# Mutating a minibinder against a NinB family protein

The target is a NinB family protein from Hyphomicrobiales, and the sequence used here may be just one domain of it.

Target sequence: MSDRFVDTEQARQMLILFIQAQKLPFTATLAPGKHRTTAQNRLQRKWMTEIAEQMPDEKAEYWRGYCKLRFGVPMLRAENEEFRAKYDAVVKPLSYEQKIAIMSEPLDLPVTRIMTTKQKTAYLDEIFRHFSEQGVILTIPDDPSLIGQPERRKVA

The site combines helical stretches and loops, with hydrophobic side chains lying among charged ones. Facing it is a 63-residue minibinder with three helices.

Starting design: MSKLERYIRAQREIARIKGFPEAVIEFLEEFVREAYDDGRLDGDAEELERAAREARAAAAARR

The predicted pose of the binder on its target:
Amino acid sequence: MSDRFVDTEQARQMLILFIQAQKLPFTATLAPGKHRTTAQNRLQRKWMTEIAEQMPDEKAEYWRGYCKLRFGVPMLRAENEEFRAKYDAVVKPLSYEQKIAIMSEPLDLPVTRIMTTKQKTAYLDEIFRHFSEQGVILTIPDDPSLIGQPERRKVA
Amino acid sequence: MSKLERYIRAQREIARIKGFPEAVIEFLEEFVREAYDDGRLDGDAEELERAAREARAAAAARR
């Protein structure tokens, strides 16, 4: 089963080419993903700003790279053996500062861009838990499914 | 030159200026090409080319 997120004109064209190459018969399902993934990207940007305001030693862009390195890379390494092998051989031996530089502007390795919606939901949940445990107050989204948190009812 | 090739050219230049080994630069390029082929690359080649020029200028000013 192929799961493609289409949020740019480029992604639309690539989907069209993919469909044209598929043998009949096949089943295709389109769901409104623009709304959910765009909202997740917006939420992440808001959270990076909130983190930087409450932990002002570093700017929002640093915290964005930090989250990609701390939470994004381990997820990709666990779920993609080819990525794990290449990353571990080449990037893992680098210094922490070099790894952060790869994750932040201008290089900005697109770690979160290749995530599925399910992966991004889990990624945001990890960020929320990590910074909340450190006393950072992050905005709770109106749609809790963006972070997979229907269970705020058991907050300790 | 395609938008992707311009992006990758700028990315390689920035990574070299920052002192990354060629193996790392190849990893970054491969990752970006895969993201592009999947239609998930959101990078702006013009923006990255500007960043490369700024990095080059900063490196020159430090000499």
């Amino acid at each position: 089963m192929s799961d493609r997120f289409v949020d740019t004109e480029q992604a639309r064209q690539m989907l069209i080419l993919f469909i044209q190459a598929q043998k009949l018969p096949f089943t295709a399902t389109l769901a409104p993903g623009k709304h959910r993934t765009t909202a997740q990207n917006r939420l992440q940007r808001k959270w990076m700003t909130e983190i930087a305001e409450q932990m002002p030693d570093e700017k929002a862009e640093y915290w964005r790279g930090y989250c990609k390195l701390r939470f994004g890379v381990p997820m990709l390494r666990a779920e993609n053996e080819e990525f794990r092998a290449k990353y571990d051989a080449v990037v893992k031996p680098l210094s922490y500062e070099q790894k952060i530089a790869i994750m932040s502007e201008p290089l900005d390795l697109p770690v979160t861009r290749i995530m599925t919606t399910k992966q991004k939901t889990a990624y945001l949940d990890e960020i929320f838990r990590h910074f909340s445990e450190q006393g950072v107050i992050l905005t709770i989204p109106d749609d809790p499914s963006l972070i997979g948190q229907p269970e705020r009812r058991k907050v300790a | 030159m395609s938008k992707l090739e311009r992006y990758i050219r700028a990315q390689r230049e920035i990574a070299r200026i920052k002192g990354f080994p060629e193996a790392v630069i190849e990893f970054l390029e491969e990752f970006v090409r895969e993201a592009y082929d999947d239609g998930r690359l959101d990078g702006d080649a013009e923006e990255l080319e500007r960043a490369a020029r700024e990095a080059r200028a900063a490196a020159a000013a430090r000499r």

All the structures and binding effects here come from computation, and none has been measured. A script chooses the mutations, and each variant is built on and compared with the working design, the best one so far. Mutations are always in the binder, and residues numbered above 63 always belong to the target.

At the outset, the binder's first and third helices meet the target's P106 loop. Its second helix lies along the target from L94 to I114.

## Q11M/F20I/P21H/D42E

Predicted binding is far weaker with Q11M/F20I/P21H/D42E, and the variant has no reliable placement on the target. Binder residues Q11, P21 and D42 make only glancing contacts beforehand, whereas loop residue F20 nestles among the target's L94, Q98, I102 and L107. Losing that ring is the likeliest problem, though the other mutations may contribute.

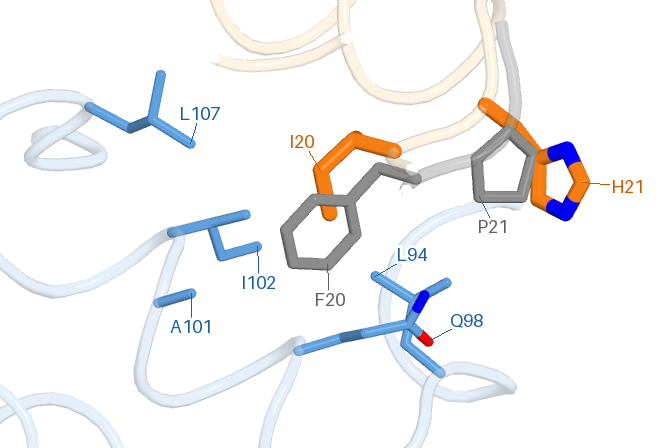
F20I and P21H near the target's L94, Q98 and I102, with old side chains in gray, new ones in orange and target residues in blue. Dashes in these pictures mark polar contacts in a single prediction; only those that persist from model to model count as bonds in the text.

## Q11Y/L28F/E30N/Y36E

Q11Y/L28F/E30N/Y36E comes out far behind in the prediction, with no trustworthy pose. In the starting design, L28 rests on the target's L109 and E30 forms a salt bridge with K86. Neutral asparagine cannot replace that charge pairing, but without a pose the cause stays open.

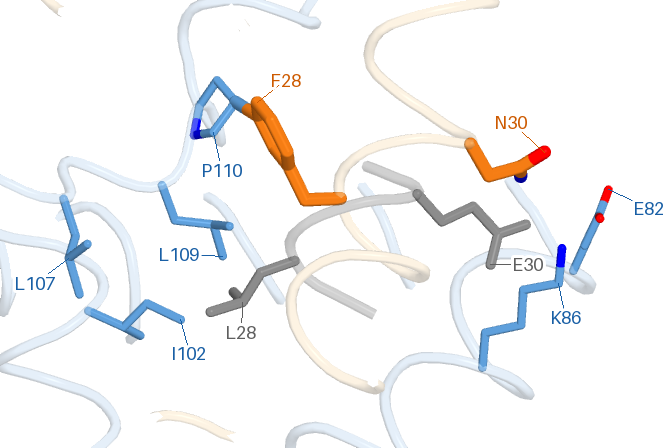
L28F and E30N with the target's K86, I102 and L109.

## K18V/F20S

K18V/F20S is predicted to diminish binding sharply, and its pose is too uncertain to read. Valine has less reach than the lysine that lay against the target's P106. Serine, small and polar, would leave the hydrophobic patch around L94 and I102 uncovered, so suspicion again falls on the loss of F20.

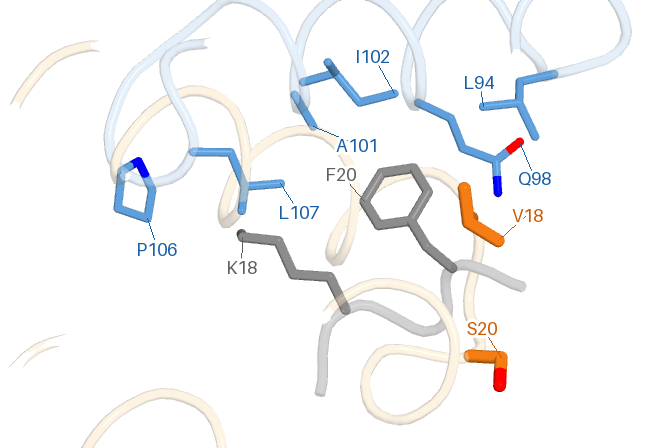
F20S and K18V, laid onto the earlier design's pose, near the target's L94, I102 and P106.

## P21I/G39N

With P21I/G39N, predicted binding is much weaker and no dependable pose emerges. The old contacts offer little explanation, since P21 only brushes the target's L94 and G39 has no lasting partner. Proline and glycine both have unusual backbone preferences, so a binder loop may change shape.

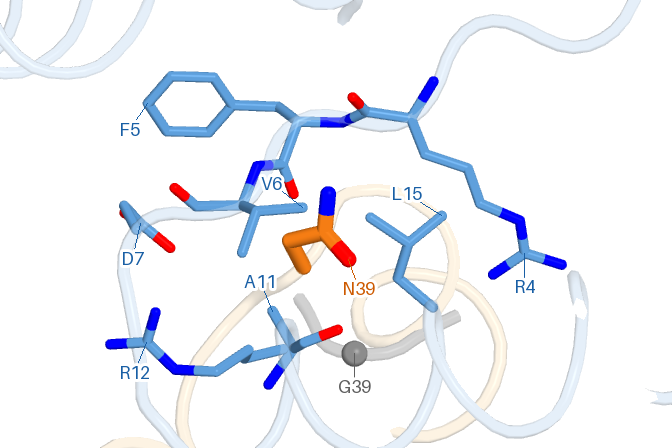
G39N, laid onto the earlier design's pose, with the target's R4, F5, V6 and D7.

## P21R/L28F/Y36L/R40A

Predicted binding is essentially unchanged by P21R/L28F/Y36L/R40A, so the starting design remains the working design. F28 extends from the target's L109 to I102 and L107, and L36 meets R113. Meanwhile, R40A removes hydrogen bonds to the backbone of I114 and M115, so gains and losses may cancel. Evidently the binder can also do without P21 and accept F28, at least in this combination.

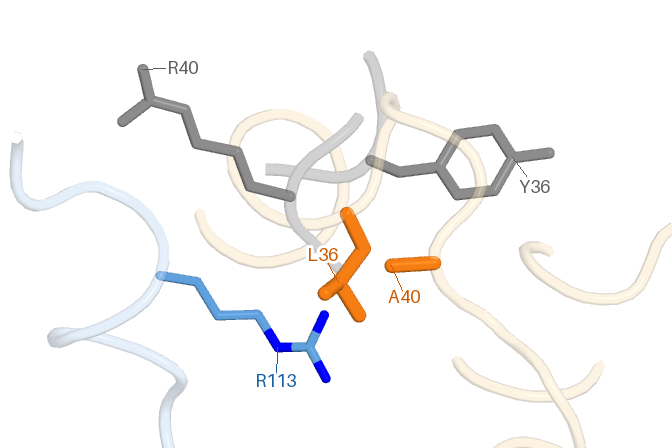
R40A and Y36L beside the target's R113, with the old binder laid onto the new pose.

## F31W/A35V

F31W/A35V is predicted to stabilize the complex and becomes the working design. Both positions are in the second helix. W31 keeps most of phenylalanine's hydrophobic partners, including the target's F83, L109 and I114, and its ring NH allows a hydrogen bond to the backbone of P110.

Alanine at 35 hardly reached I114, while valine sits against both I114 and P110. Fuller coverage of this nonpolar surface probably helps, though the two contributions cannot be separated.

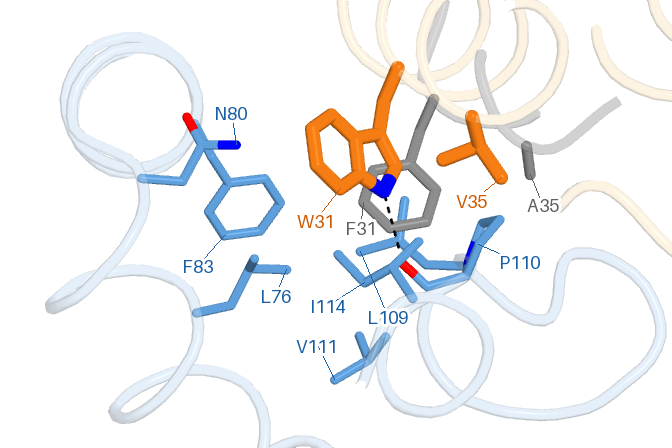
F31W and A35V among the target's F83, L109, P110 and I114.

## V35Y/G43A

V35Y/G43A comes out behind in the prediction. Y35 keeps the target's I114 but loses P110, and the binder's W31 loses its hydrogen bond along with its contacts to L76 and L109. Position 43 stays clear of the target. The bulky tyrosine may displace the nearby tryptophan, at a cost that new contacts elsewhere do not repay.

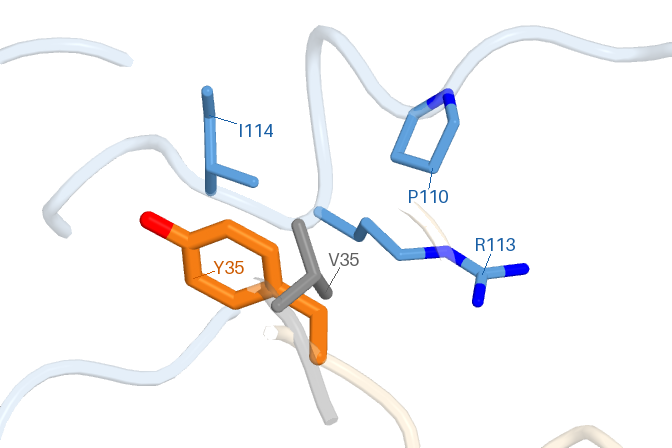
V35Y beside the target's P110, R113 and I114.

## K18W/L28M/E34K/D42N

Predicted binding is stronger with K18W/L28M/E34K/D42N, and all four mutations carry forward. In the first helix, lysine at 18 touched only the target's P106, while the broad tryptophan ring also covers A101 and L107. Flexible M28 settles onto I102 and L109, which leucine was only grazing.

E34K turns a like-charge encounter with the target's E82 into a salt bridge. N42 gives up aspartate's salt bridge with R113 but stays against it. Better packing and charge matching could both account for the gain.

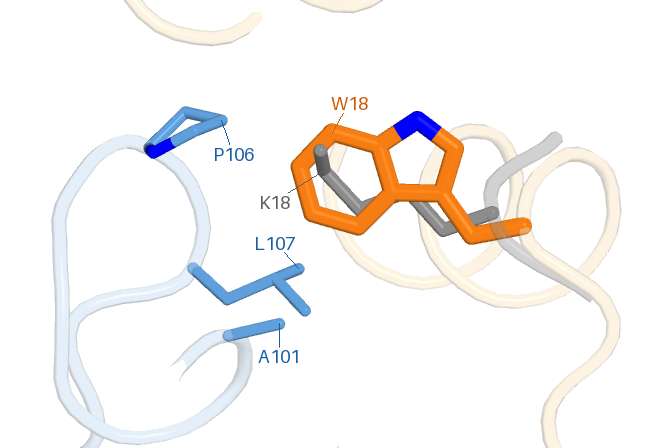
K18W with the target's A101, P106 and L107.

## W31M/K34N/L41I

W31M/K34N/L41I is predicted to destabilize the complex severely. M31 still reaches the target's F83, L109, P110 and I114, but loses L76 and the hydrogen bond to P110. N34 drops the salt bridge with E82, and I41 loses a faint touch on P110. Giving up a large ring and a charge pair together plausibly explains the fall.

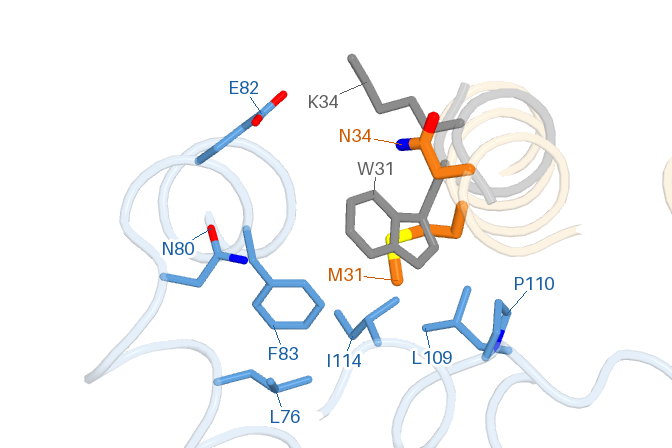
W31M and K34N near the target's E82, F83 and P110.

## E30H/L41W/L48M

E30H/L41W/L48M comes out ahead in the prediction and is the new working design. H30 trades glutamate's salt bridge with the target's K86 for a hydrogen bond to E82, while still lying against K86. Histidine may suit a spot between opposite charges. M48 rests on P106 as leucine did, and W41 has no stable target contact, so its role is unclear.

Elsewhere, the binder's Q11 gains a hydrogen bond to the backbone of L107. W31 now lies against E82, F83 and I114, without its bond to P110.

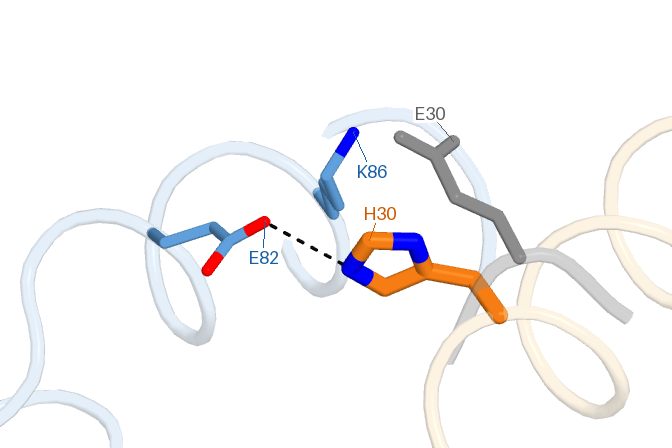
E30H with the target's E82 and K86.

## Y7D/I14M/W31M/R40K

Y7D/I14M/W31M/R40K makes predicted binding weaker. D7 loses tyrosine's light touch on the target, M14 keeps P106 and L107, and K40 bonds through its backbone to R113 in place of arginine's link to M115.

M31 shifts toward L109 and P110 and away from E82, which also loses its bonds to the binder's H30 and K34. The tryptophan may help hold that part of the second helix in position.

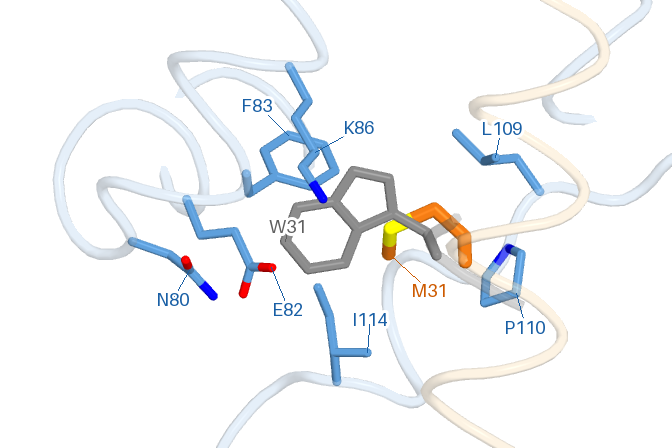
W31M among the target's E82, F83, L109 and P110.

## A23G/N42D

A23G/N42D comes out level in the prediction and is not kept. Glycine nearly loses alanine's contact with the target's V90, while D42 restores the salt bridge to R113. Either both effects are small or they offset each other.

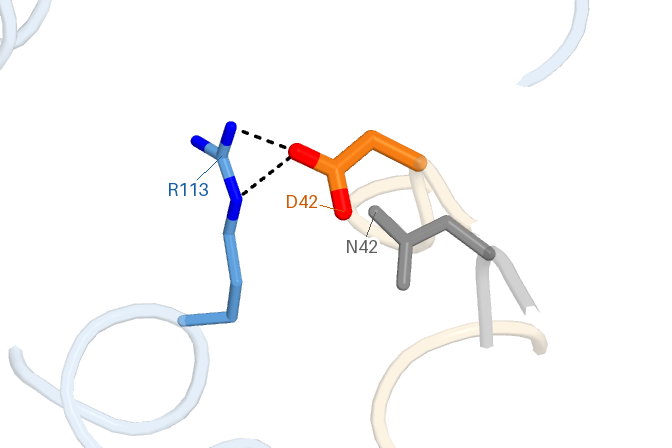
N42D beside the target's R113.

## A15L/V35T

A15L/V35T leaves predicted binding about where it was, and the working design stands. L15 reaches the target's L107 more fully than alanine, but the binder's F20 loses that same residue. Threonine, shaped like valine but more polar, keeps P110 and R113 and lets go of I114. The binder's K34 also loses its salt bridge, suggesting that this pairing is not indispensable.

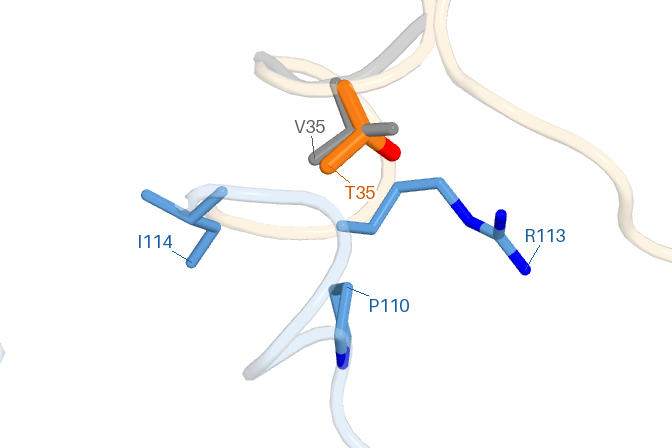
V35T near the target's P110, R113 and I114, with the old binder laid onto the new pose.

## Y7K/A23Q/V24L

Predicted binding is far weaker for Y7K/A23Q/V24L. K7 stays off the target, and Q23 rests on V90 as alanine did. The longer L24 keeps L94 but exchanges V90 for I102, and the binder's V35 loses I114. Larger side chains at the start of the second helix may upset its seating, although these modest shifts do not fully explain so large a drop.

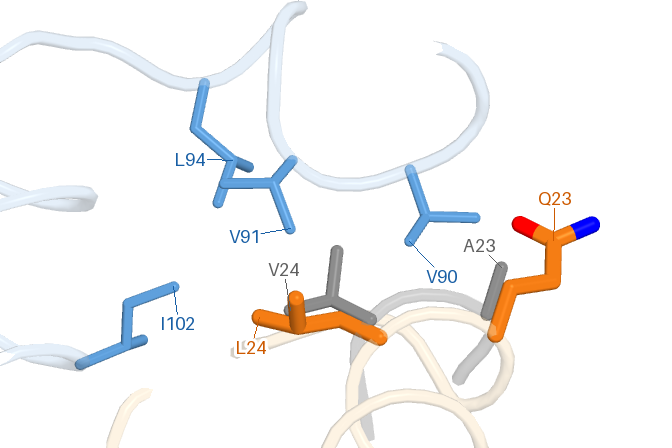
V24L and A23Q near the target's V90, L94 and I102.

## F27I/V35L/R40G

F27I/V35L/R40G is predicted to diminish binding. In the middle of the second helix, F27 spans the target's F83, K86, Y87, V90, V91 and L109, whereas isoleucine reaches only K86 and V90. L35 keeps valine's partners, and G40 swaps the M115 link for a backbone bond to R113. The missing aromatic ring is the most plausible cause.

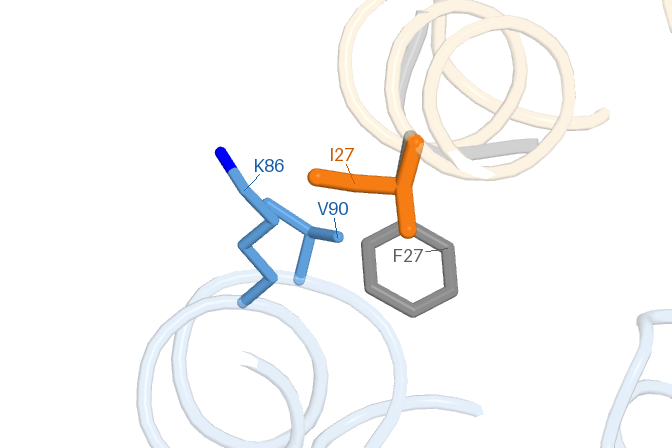
F27I beside the target's K86 and V90, with the old binder laid onto the new pose.

## F20E/V24L/V32F/M48L

F20E/V24L/V32F/M48L falls far behind in the prediction. E20 only skims the target's Q98 and I102, abandoning L94 and L107. L24 adds I102 to its partners, while F32 and L48 keep P110 and P106, respectively. A charged group is a poor match for the hydrophobic patch that F20 covered, though V24L may share the responsibility.

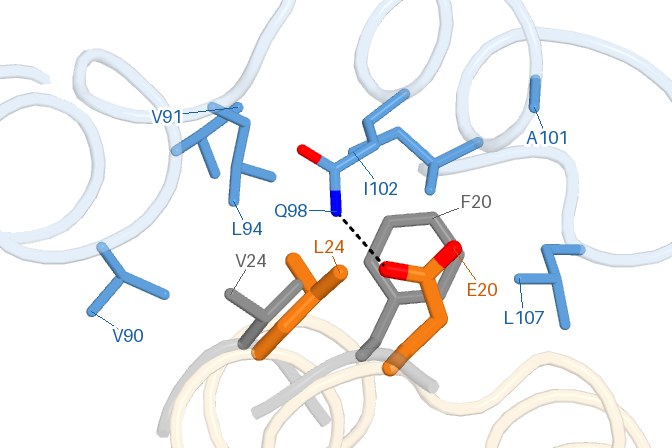
V24L and F20E among the target's V90, L94, Q98 and I102.

## Y7L/A23W/A51I

With Y7L/A23W/A51I, predicted binding is weaker. W23 and third-helix residue I51 touch the same target residues as the alanines they replace, V90 and P106. L7 has no lasting contact, and the binder's V35 slips off I114. The added bulk finds no new partners and may hold the surfaces apart.

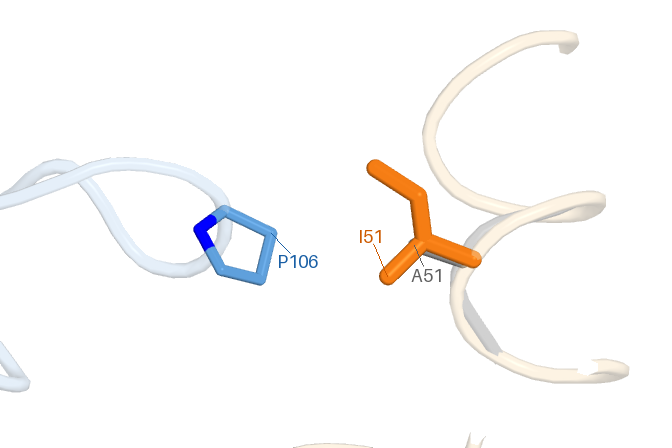
A51I beside the target's P106, with the old binder laid onto the new pose.

## W18Y/A23G/V35T

The prediction shows little difference for W18Y/A23G/V35T, which is not carried forward. Y18 keeps the target's L107 but loses P106, G23 only grazes V90, and T35 retains just P110. These positions seem to tolerate somewhat smaller or more polar side chains.

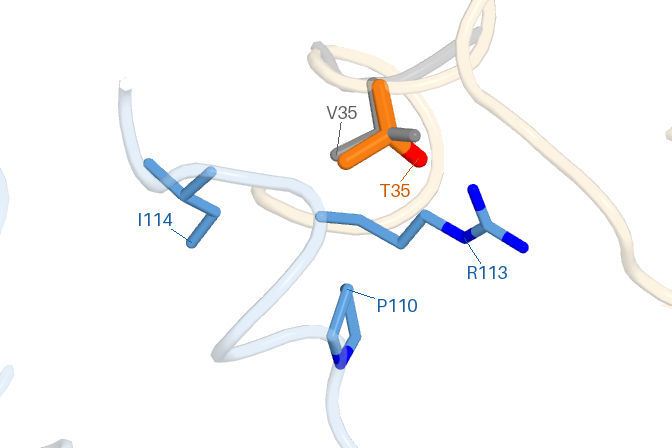
V35T with the target's P110, R113 and I114, the old binder laid onto the new pose.

## Y7L/F20W/W31V/R40D

Y7L/F20W/W31V/R40D is predicted to destabilize the complex greatly. L7 again stays off the target, and W20 gains A101 but loses L107. Little V31 touches L109 and P110 in place of E82, F83 and I114.

D40 forms a salt bridge with R113 and lies against the target's K34, while the binder's own K34 loses E82. The new charge pair apparently cannot make up for the other changes, which include two central aromatic positions.

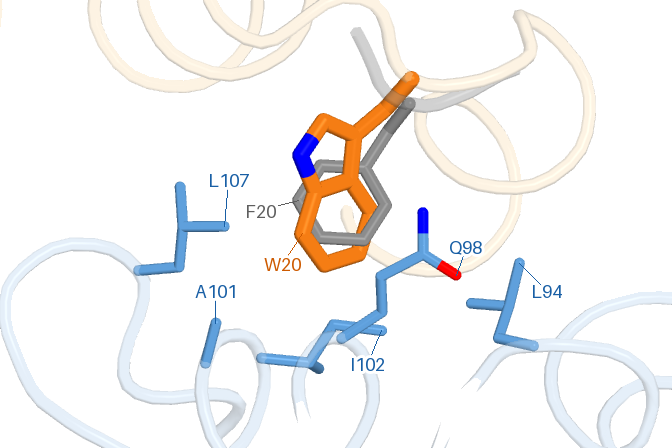
F20W among the target's L94, Q98, A101, I102 and L107.

## The resulting design

The best design overall combines F31W/A35V, K18W/L28M/E34K/D42N and E30H/L41W/L48M. Its predicted binding is far stronger than that of the starting design, and its interface is modelled with confidence.

Final sequence: MSKLERYIRAQREIARIWGFPEAVIEFMEHWVRKVYDDGRWNGDAEEMERAAREARAAAAARR

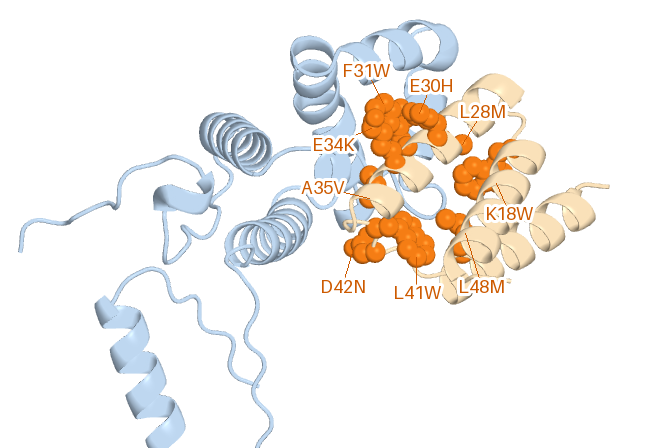
The whole final complex, with the target in pale blue, the binder in pale orange and side chains that differ from the start as orange spheres.

## What this target wants from a binder

The predictions favor a hydrophobic face built around three aromatic binder residues: F20 against the target's L94 and I102, F27 across F83, Y87 and V91, and W31 against F83 and I114. Every variant that replaces one of these comes out behind, even with tryptophan at 20. Mutations always come in groups, so the role of each position is an inference.

Around this core, the favored binder has an aromatic residue at 18 and nonpolar I14, M48 and A51 along the target's P106 loop, with M28 against I102 and L109. Compact side chains fit best elsewhere: alanine or glycine at 23, valine at 24, and valine or threonine at 35. Near the target's E82, the predictions favor a hydrogen-bonding histidine at 30 and lysine at 34. Positions 40 and 42 appear more forgiving, and salt bridges to R113 bring no clear predicted gain.

The changes to avoid are smaller, polar or charged replacements in the aromatic core, and extra bulk at 23, 24, 35 or 51. Binder residue Y7 is also best left alone: it hardly meets the target, yet every variant that replaces it has weaker predicted binding.